# Swaps in a nanobody against a bacterial methyltransferase family protein

The target is a bacterial methyltransferase family protein: MDANSPNKYAGSELELFSAVRNWKAYWCGQIQPLVEGDVLEVGAGIGSNTCVLDDGSARRWLCLEPDPELCIELRENVRATAAQRCYDTVCGTLASLDGQSFDTIVYIDVLEHIKDDRQELKRAASLLRPGGHLIVLSPAHNRLFSPFDAAIGHFRRYNRSMLQAISPAGLRLERMRYLDCAGMLLSAANMLLLRQSMPSKAQLQVWDRWIIPISRVLDPVFLYSVGKTIIAVWSKPER

The starting nanobody (VHH), numbered sequentially along its chain: DVQLQASGGGSVQAGGSLRLSCVASQNLSRFDIVGWYRQVPGSQRERVALIGNGETYYAGSVEGRFTISRDNAKNSIYLQMNNLKPEDSAVYYCRANNYDAYWGQGTQVTVSS

Folding the sequences together gives this model.
């Protein structure tokens, strides 16, 4: 008897991926063209974003995950999907990568879990090659910070000024975009009128199936100025 | 469930031009990024040009010579290749992706010096 069967855990993850497929396609489309060369994926978790983001053209891909239990699952998941390449996996932090450098460093839903985010980005910038990109995607607006955020280990949600303030020296901010304006309006309405605390799987499916397609059309109309998620892209100048 | 049919490859002398076409079996507008990749046998597949979200991206080796375009009404992706060089010889694959990625069958481009 056990509740820890690999099938139960794997099925749970696959269901979650199915529930947010439009969302992942959407944010992936915003950054995938910038993901090239030697890639560092910081905070890869169980690898749920790795194969969505990797179009097979990167020279090398290193998944970095500090949690030993997640790292075990990460190695299994990226091995199972490595039809195009062999993924490097390191159980650790940026400190584990001394002497290495990268053309692309991505933080997808990661930076909000790091207490000293300024120092983290400073360290990331030191590993970035000239002409390279540092990419952060994180939940937006501290005013939307909820008990769910705290329960899953978030220290904050970001806005434009917060990300500008922690920009590493020597990097140029190239892009700052909010995504999911329709989702933001619904979250604000729920907070004001309904006071809901936790999304259900069904609510995520409705959001992904119906709300994300609306945001995908509206976000560019608003010039990516409002939304529940923020993307920031920095570049390191050539030489 | 989505099929991409690539065409337009062939042999051409250096300095020449070719136009690749890729037709999708379903509404192309559902894909966030579409583009062209190329591969020489024994080498990793190389990103050539992408178009999506109102933006285009080109590999440094082809910038200024190649132009990607997308016609959602015809469910088609195009790659205009000008001033071709022998280094451009490869099998060219179109790709369309949202959550899932779909590849065309490839079309050979051969540039002789």
């Amino acid at each position: 008897m056990d509740a820890n069967s690999p099938n139960k855990y794997a099925g749970s993850e696959l269901e979650l991926f199915s529930a947010v497929r439009n969302w992942k396609a959407y944010w992936c489309g915003q950054i995938q063209p910038l993901v090239e060369g030697d890639v560092l994926e910081v905070g890869a978790g169980i690898g749920s974003n790795t194969c969505v983001l990797d179009d097979g053209s990167a020279r090398r891909w290193l998944c970095l995950e500090p949690d030993p239990e997640l790292c075990i699952e990460l190695r299994e998941n990226v091995r199972a999907t490595a039809a195009q390449r062999c993924y490097d996996t390191v159980c650790g932090t940026l400190a584990s990568l001394d002497g290495q450098s990268f053309d692309t460093i991505v933080y997808i839903d990661v930076l909000e879990h790091i207490k000293d985010d300024r120092q983290e980005l400073k360290r990331a910038a030191s590993l970035l090659r000239p002409g390279g990109h540092l990419i952060v995607l994180s939940p937006a607006h501290n005013r939307l910070f909820s008990p769910f955020d705290a329960a899953i280990g978030h220290f904050r949600r970001y806005n434009r000024s917060m990300l500008q303030a922690i920009s590493p020296a020597g990097l140029r901010l190239e892009r700052m975009r909010y995504l999911d304006c329709a989702g933001m309006l619904l979250s604000a309405a729920n907070m004001l009128l309904l006071r809901q605390s936790m999304p259900s799987k069904a609510q995520l499916q409705v959001w992904d199936r119906w709300i994300i397609p609306i945001s995908r059309v509206l976000d560019p109309v608003f010039l990516y100025s409002v939304g529940k998620t923020i993307i920031a892209v920095w570049s390191k100048p050539e030489r | 469930d989505v099929q991409l049919q690539a065409s337009g490859g062939g042999s051409v002398q250096a300095g020449g031009s070719l136009r690749l076409s890729c037709v999708a079996s379903q509404n192309l507008s559902r894909f966030d990024i579409v583009g062209w990749y190329r591969q020489v046998p024994g080498s990793q597949r190389e990103r050539v040009a992408l178009i999506g979200n109102g933006e285009t991206y080109y590999a440094g080796s082809v910038e200024g010579r190649f132009t990607i375009s997308r016609d959602n009404a015809k469910n088609s992706i195009y790659l205009q290749m000008n001033n071709l060089k022998p280094e451009d010889s490869a099998v060219y694959y179109c790709r369309a992706n949202n959550y899932d990625a779909y590849w065309g069958q490839g079309t050979q481009v051969t540039v002789s010096s």

All structures and effects on binding described here come from computational prediction, not from measurement.

## R30Q

The starting design serves as the first template. Binder R30, in CDR1, only grazes target R216, and swapping it for glutamine improves predicted binding. The glutamine has no lasting contact with the target, so the gain may come from removing a positive charge near a target arginine. R30Q is carried forward in the template.

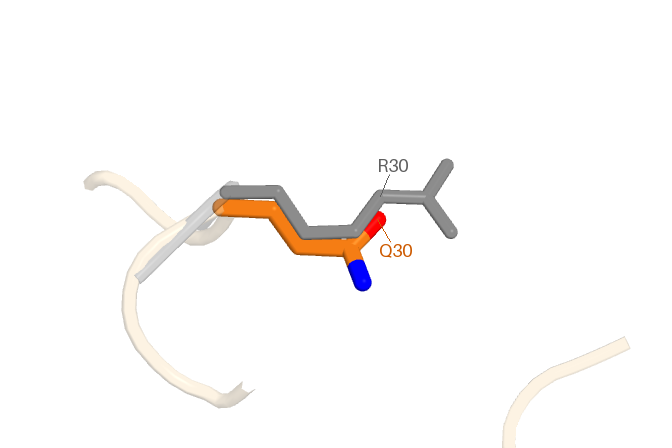
R30Q, with the old side chain in gray and the new one in orange; target residues, blue in close-ups, are too distant to be drawn here. These views use one predicted model apiece and draw its polar contacts as dashes; the description keeps to bonds found in a majority of the models.

## D32P

This candidate puts proline in place of CDR1 residue D32, which forms a salt bridge with target R216. Predicted binding is essentially unchanged, and the template keeps D32.

Proline rests against target A25, Y26 and R216. Hydrogen bonds appear from the binder's S29 backbone to target R216 and from binder R95 to target Q32, while binder E55 loses its salt bridge to target R175. The gains and losses plausibly cancel.

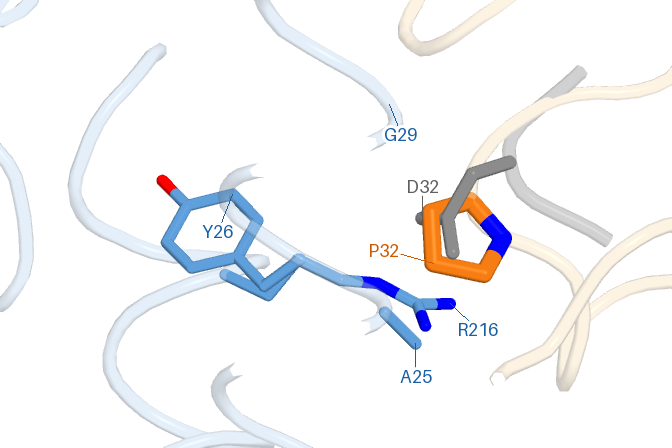
D32P with target A25, Y26, G29 and R216.

## N97R

In CDR3, binder N97 makes only marginal contact with target Q32. With arginine in its place, predicted affinity rises.

The arginine hydrogen-bonds to the backbone of target A25 and lies against C28 in the same helix. Target Q32 also gains packing from binder I33 and a hydrogen bond from binder R95. The longer side chain seems to span a gap that asparagine cannot. N97R joins the template.

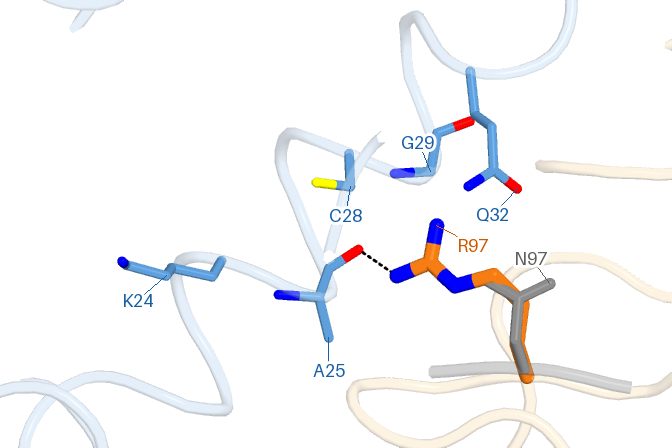
N97R with target K24, A25, C28, G29 and Q32.

## N98E

The next CDR3 residue, N98, brushes target A25 and is swapped for glutamate. This candidate is inferior to the template by the score and is dropped. Glutamate has the same faint contact with A25, so the contacts do not explain the loss.

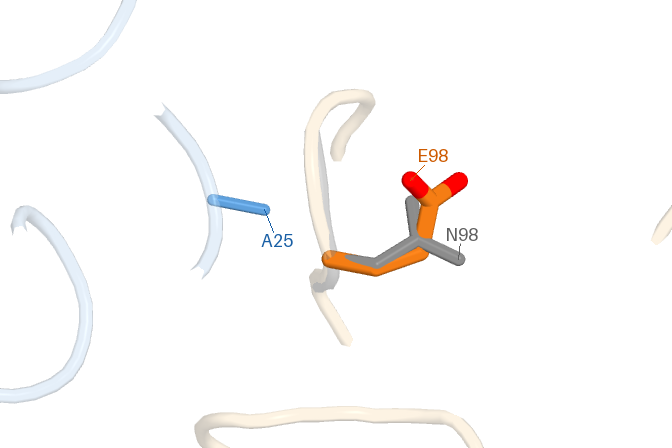
N98E beside target A25.

## Y99K

Binder Y99, in CDR3, lies against target R21, K24 and V52. Swapping it for lysine is expected to reduce affinity, so tyrosine stays.

The lysine touches target R21 and N22 and hydrogen-bonds to R21 through its own backbone. The contacts with K24 and V52 are gone, and binder R95 no longer rests on target D55. An aromatic ring probably covers this patch better, and it brings no positive charge to an already basic surface.

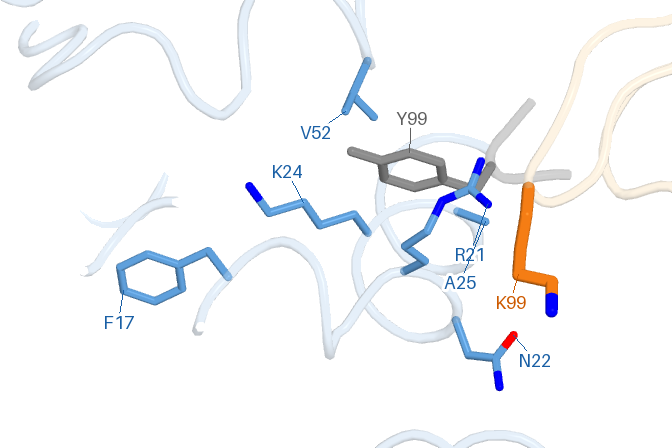
Y99K with target F17, R21, N22, K24, A25 and V52.

## E55N

Here asparagine replaces binder E55, a CDR2 residue that forms salt bridges with R175 and R177 on a target strand. Predicted binding is reduced, and the swap is not kept.

Asparagine offers only a hydrogen bond to R175, and binder I33 loses contact with target Q32. The likely cause is the missing negative charge opposite the target's arginines.

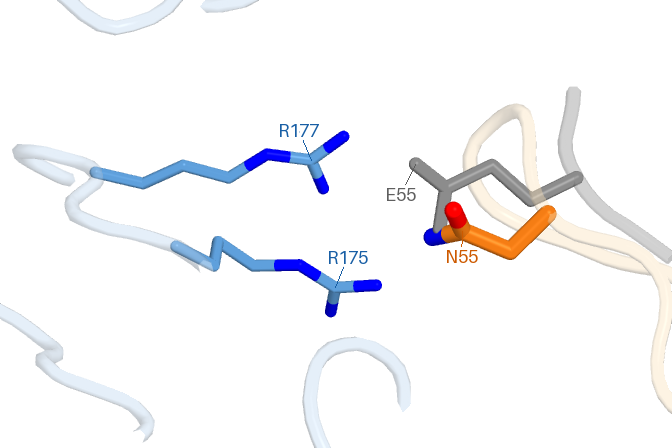
E55N with target R175 and R177.

## E55D

The same binder glutamate, paired with target R175 and R177, now becomes aspartate. Predicted affinity holds about level, and the template retains E55.

The shorter acid still forms a salt bridge with R175 but not with R177. Set beside the similarly sized asparagine, this suggests that charge matters more here than reaching both arginines.

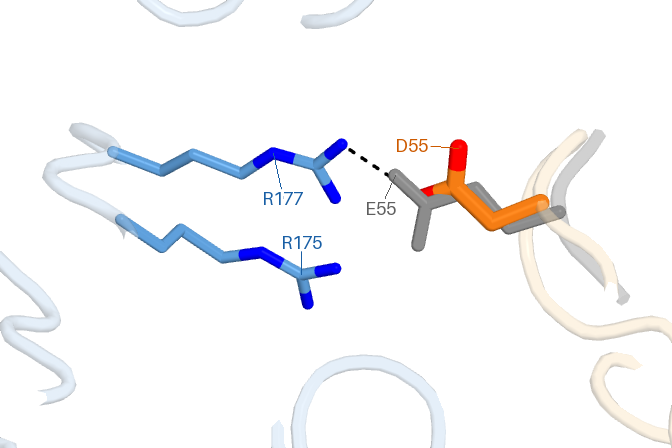
E55D with target R175 and R177.

## N98D

This candidate places aspartate at binder N98, the CDR3 residue that skims target A25. Predicted binding is about the same, so N98 remains.

Aspartate also just skims A25. Because it carries the same charge as glutamate, charge alone cannot account for the N98E result. Glutamate's extra length may matter, though the contacts do not show how.

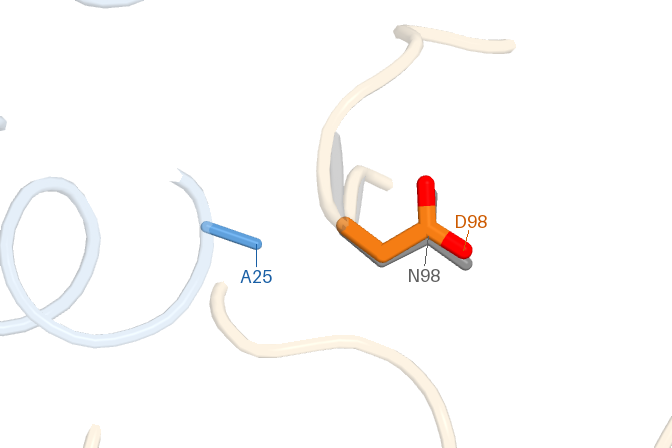
N98D beside target A25.

## R97G

Binder R97 in CDR3, which bonds to the backbone of target A25 and leans on C28, is swapped for glycine. Predicted affinity falls sharply, and the template keeps its arginine.

Glycine has no stable contact with the target. Packing also disappears between binder I33, R47 and R95 and their respective target partners Q32, P33 and D55. New contacts from binder N98 to target A25 and from binder D32 to target R216 do not compensate. The arginine appears to steady the wider interface, and glycine may also loosen the loop.

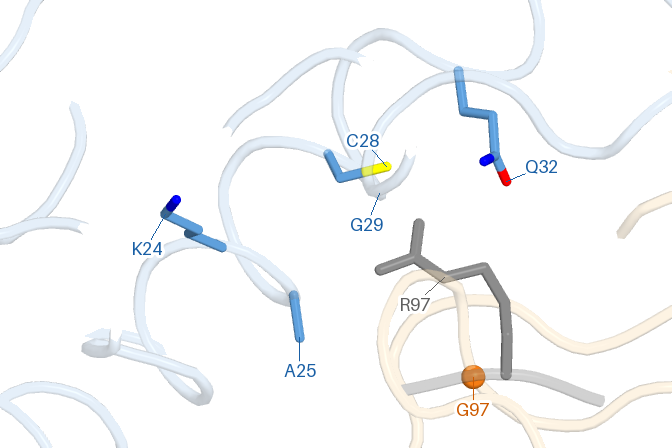
R97G with target K24, A25, C28, G29 and Q32.

## N53I

In CDR2, binder N53 hydrogen-bonds to the backbone of target G29. Isoleucine here leaves predicted binding roughly unchanged and is not adopted.

It settles against target Y26, G29 and Q30, while binder E55 loses its salt bridge to target R177. Added packing seems to make up for the lost polar contacts.

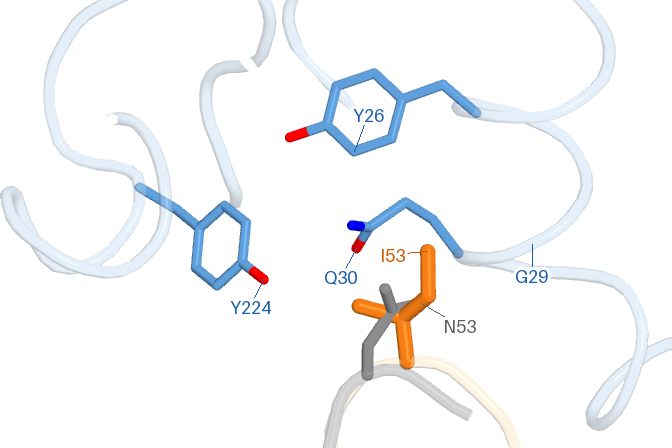
N53I with target Y26, G29, Q30 and Y224.

## D32Y

Tyrosine takes the place of binder D32, the CDR1 salt-bridge partner of target R216. The candidate is far inferior by the score, so D32 stays.

The ring contacts target A25, Y26 and R216, and the binder's F31 backbone gains a hydrogen bond to R216. On an earlier template, proline touches the same residues and gives up the same salt bridge at no clear cost. The lost charge is therefore unlikely to be the whole explanation, and tyrosine's bulk may fit poorly against the helix.

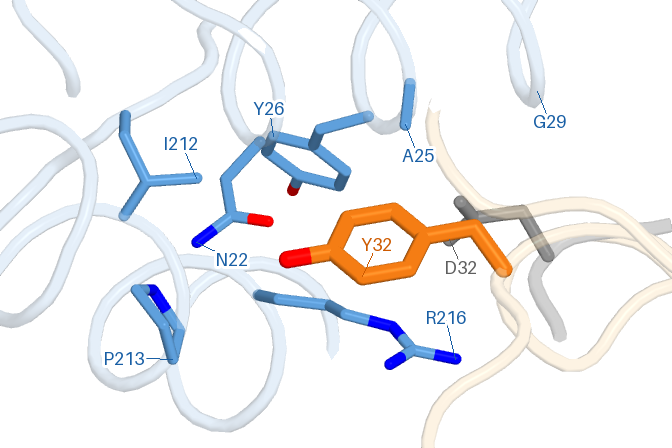
D32Y with nearby target residues, including A25, Y26 and R216.

## Y57F

Binder Y57, in CDR2, sits against target P33, and a swap to phenylalanine removes its hydroxyl. Predicted affinity shows no clear change, and the template keeps tyrosine. Phenylalanine meets P33 as well, which suggests that the ring supplies the useful contact.

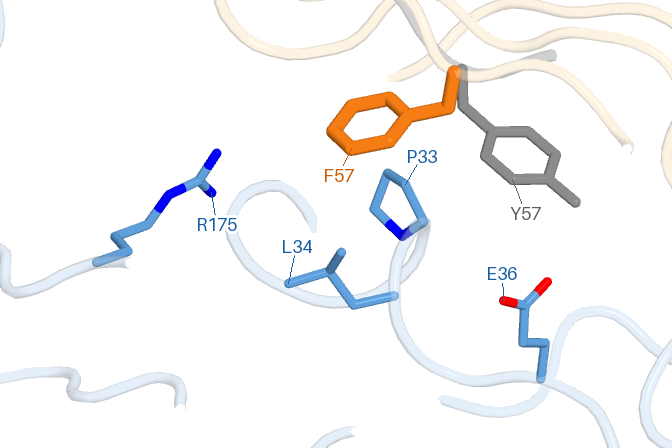
Y57F with target P33, L34, E36 and R175.

## R95L

CDR3 residue R95 hydrogen-bonds to target Q32 and rests against target D55. With leucine in this position, predicted binding is greatly reduced, and the swap is discarded.

Leucine finds no consistent partner on the target. Shorter and nonpolar, it probably lacks both the reach and the chemistry for a site made of an amide and an acid.

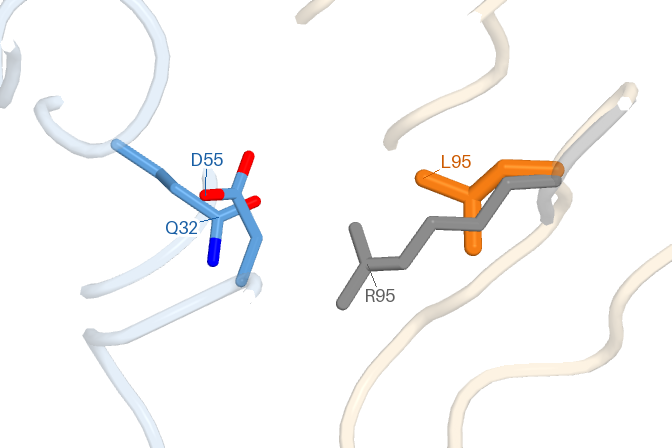
R95L with target Q32 and D55.

## I33L

Binder I33, in CDR1, fits against target G29, Q32 and P33. Swapping it for its isomer leucine is expected to enhance affinity.

Leucine touches the same residues, but the backbones of binder S29 and F31 now hydrogen-bond to target R216. Moving the side chain's branch point away from the backbone may let CDR1 settle into a better position. I33L enters the template.

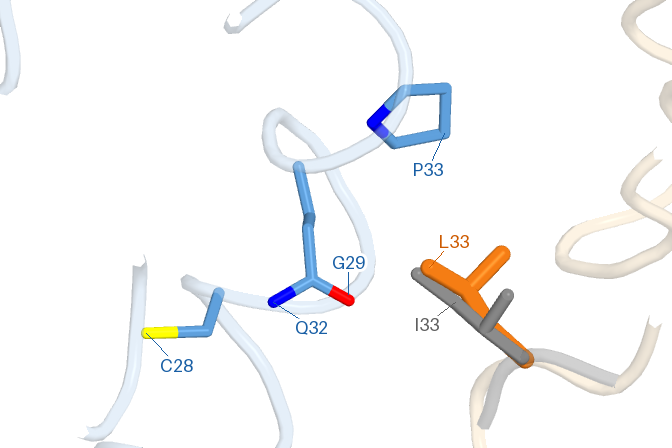
I33L with target C28, G29, Q32 and P33.

## N53D

In the current template, CDR2 residue N53 hydrogen-bonds to target Q30 as well as to the backbone of target G29. A swap to aspartate leaves predicted binding about unchanged, and N53 is retained.

Aspartate loses those bonds and only grazes target R216. Together with N53I, this suggests that the asparagine's hydrogen bonds add little overall.

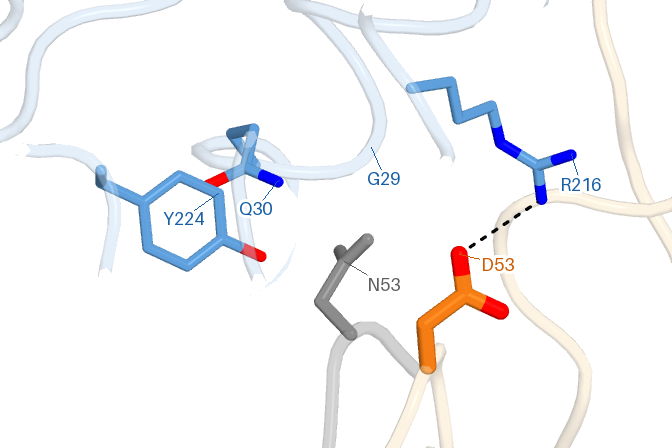
N53D with target G29, Q30, R216 and Y224.

## R30Q, I33L and N97R together

The best design carries R30Q, I33L and N97R. Its predicted binding is greatly improved over the starting nanobody, and its interface is modelled with confidence.

Final sequence: DVQLQASGGGSVQAGGSLRLSCVASQNLSQFDLVGWYRQVPGSQRERVALIGNGETYYAGSVEGRFTISRDNAKNSIYLQMNNLKPEDSAVYYCRARNYDAYWGQGTQVTVSS

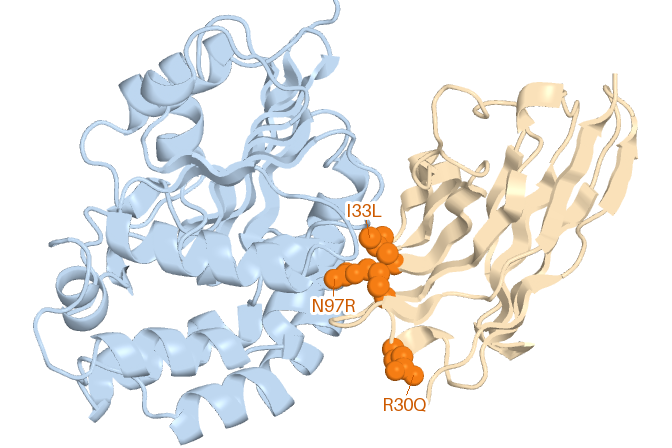
The final complex, with the target in pale blue, the binder in pale orange and the side chains from R30Q, I33L and N97R as orange spheres.

## What this target wants from a binder

The predictions favor a CDR3 that reaches the target's helical face with long side chains. Arginine suits binder position 95, beside target Q32 and D55, and position 97, beside target A25 and C28. Tyrosine is preferred to lysine at 99, over target R21, K24 and V52.

In CDR1, they favor leucine at 33 against target G29, Q32 and P33, glutamine over arginine at 30, and a compact residue such as aspartate or proline at 32, near target R216. In CDR2, position 55 does best with an acid facing target R175, while either tyrosine or phenylalanine serves at 57. Position 53 tolerates both isoleucine and aspartate.

Other modelled contacts are untested by swaps. Binder framework residues Y37, Q44 and R47 engage the target loop from D55 to A58, binder L50 rests on target P33, and binder D100 pairs with target R21.

The swaps to avoid most, by predicted affinity, are leucine at binder position 95, glycine at 97 and tyrosine at 32. Smaller predicted losses come with asparagine at 55, glutamate at 98 and lysine at 99.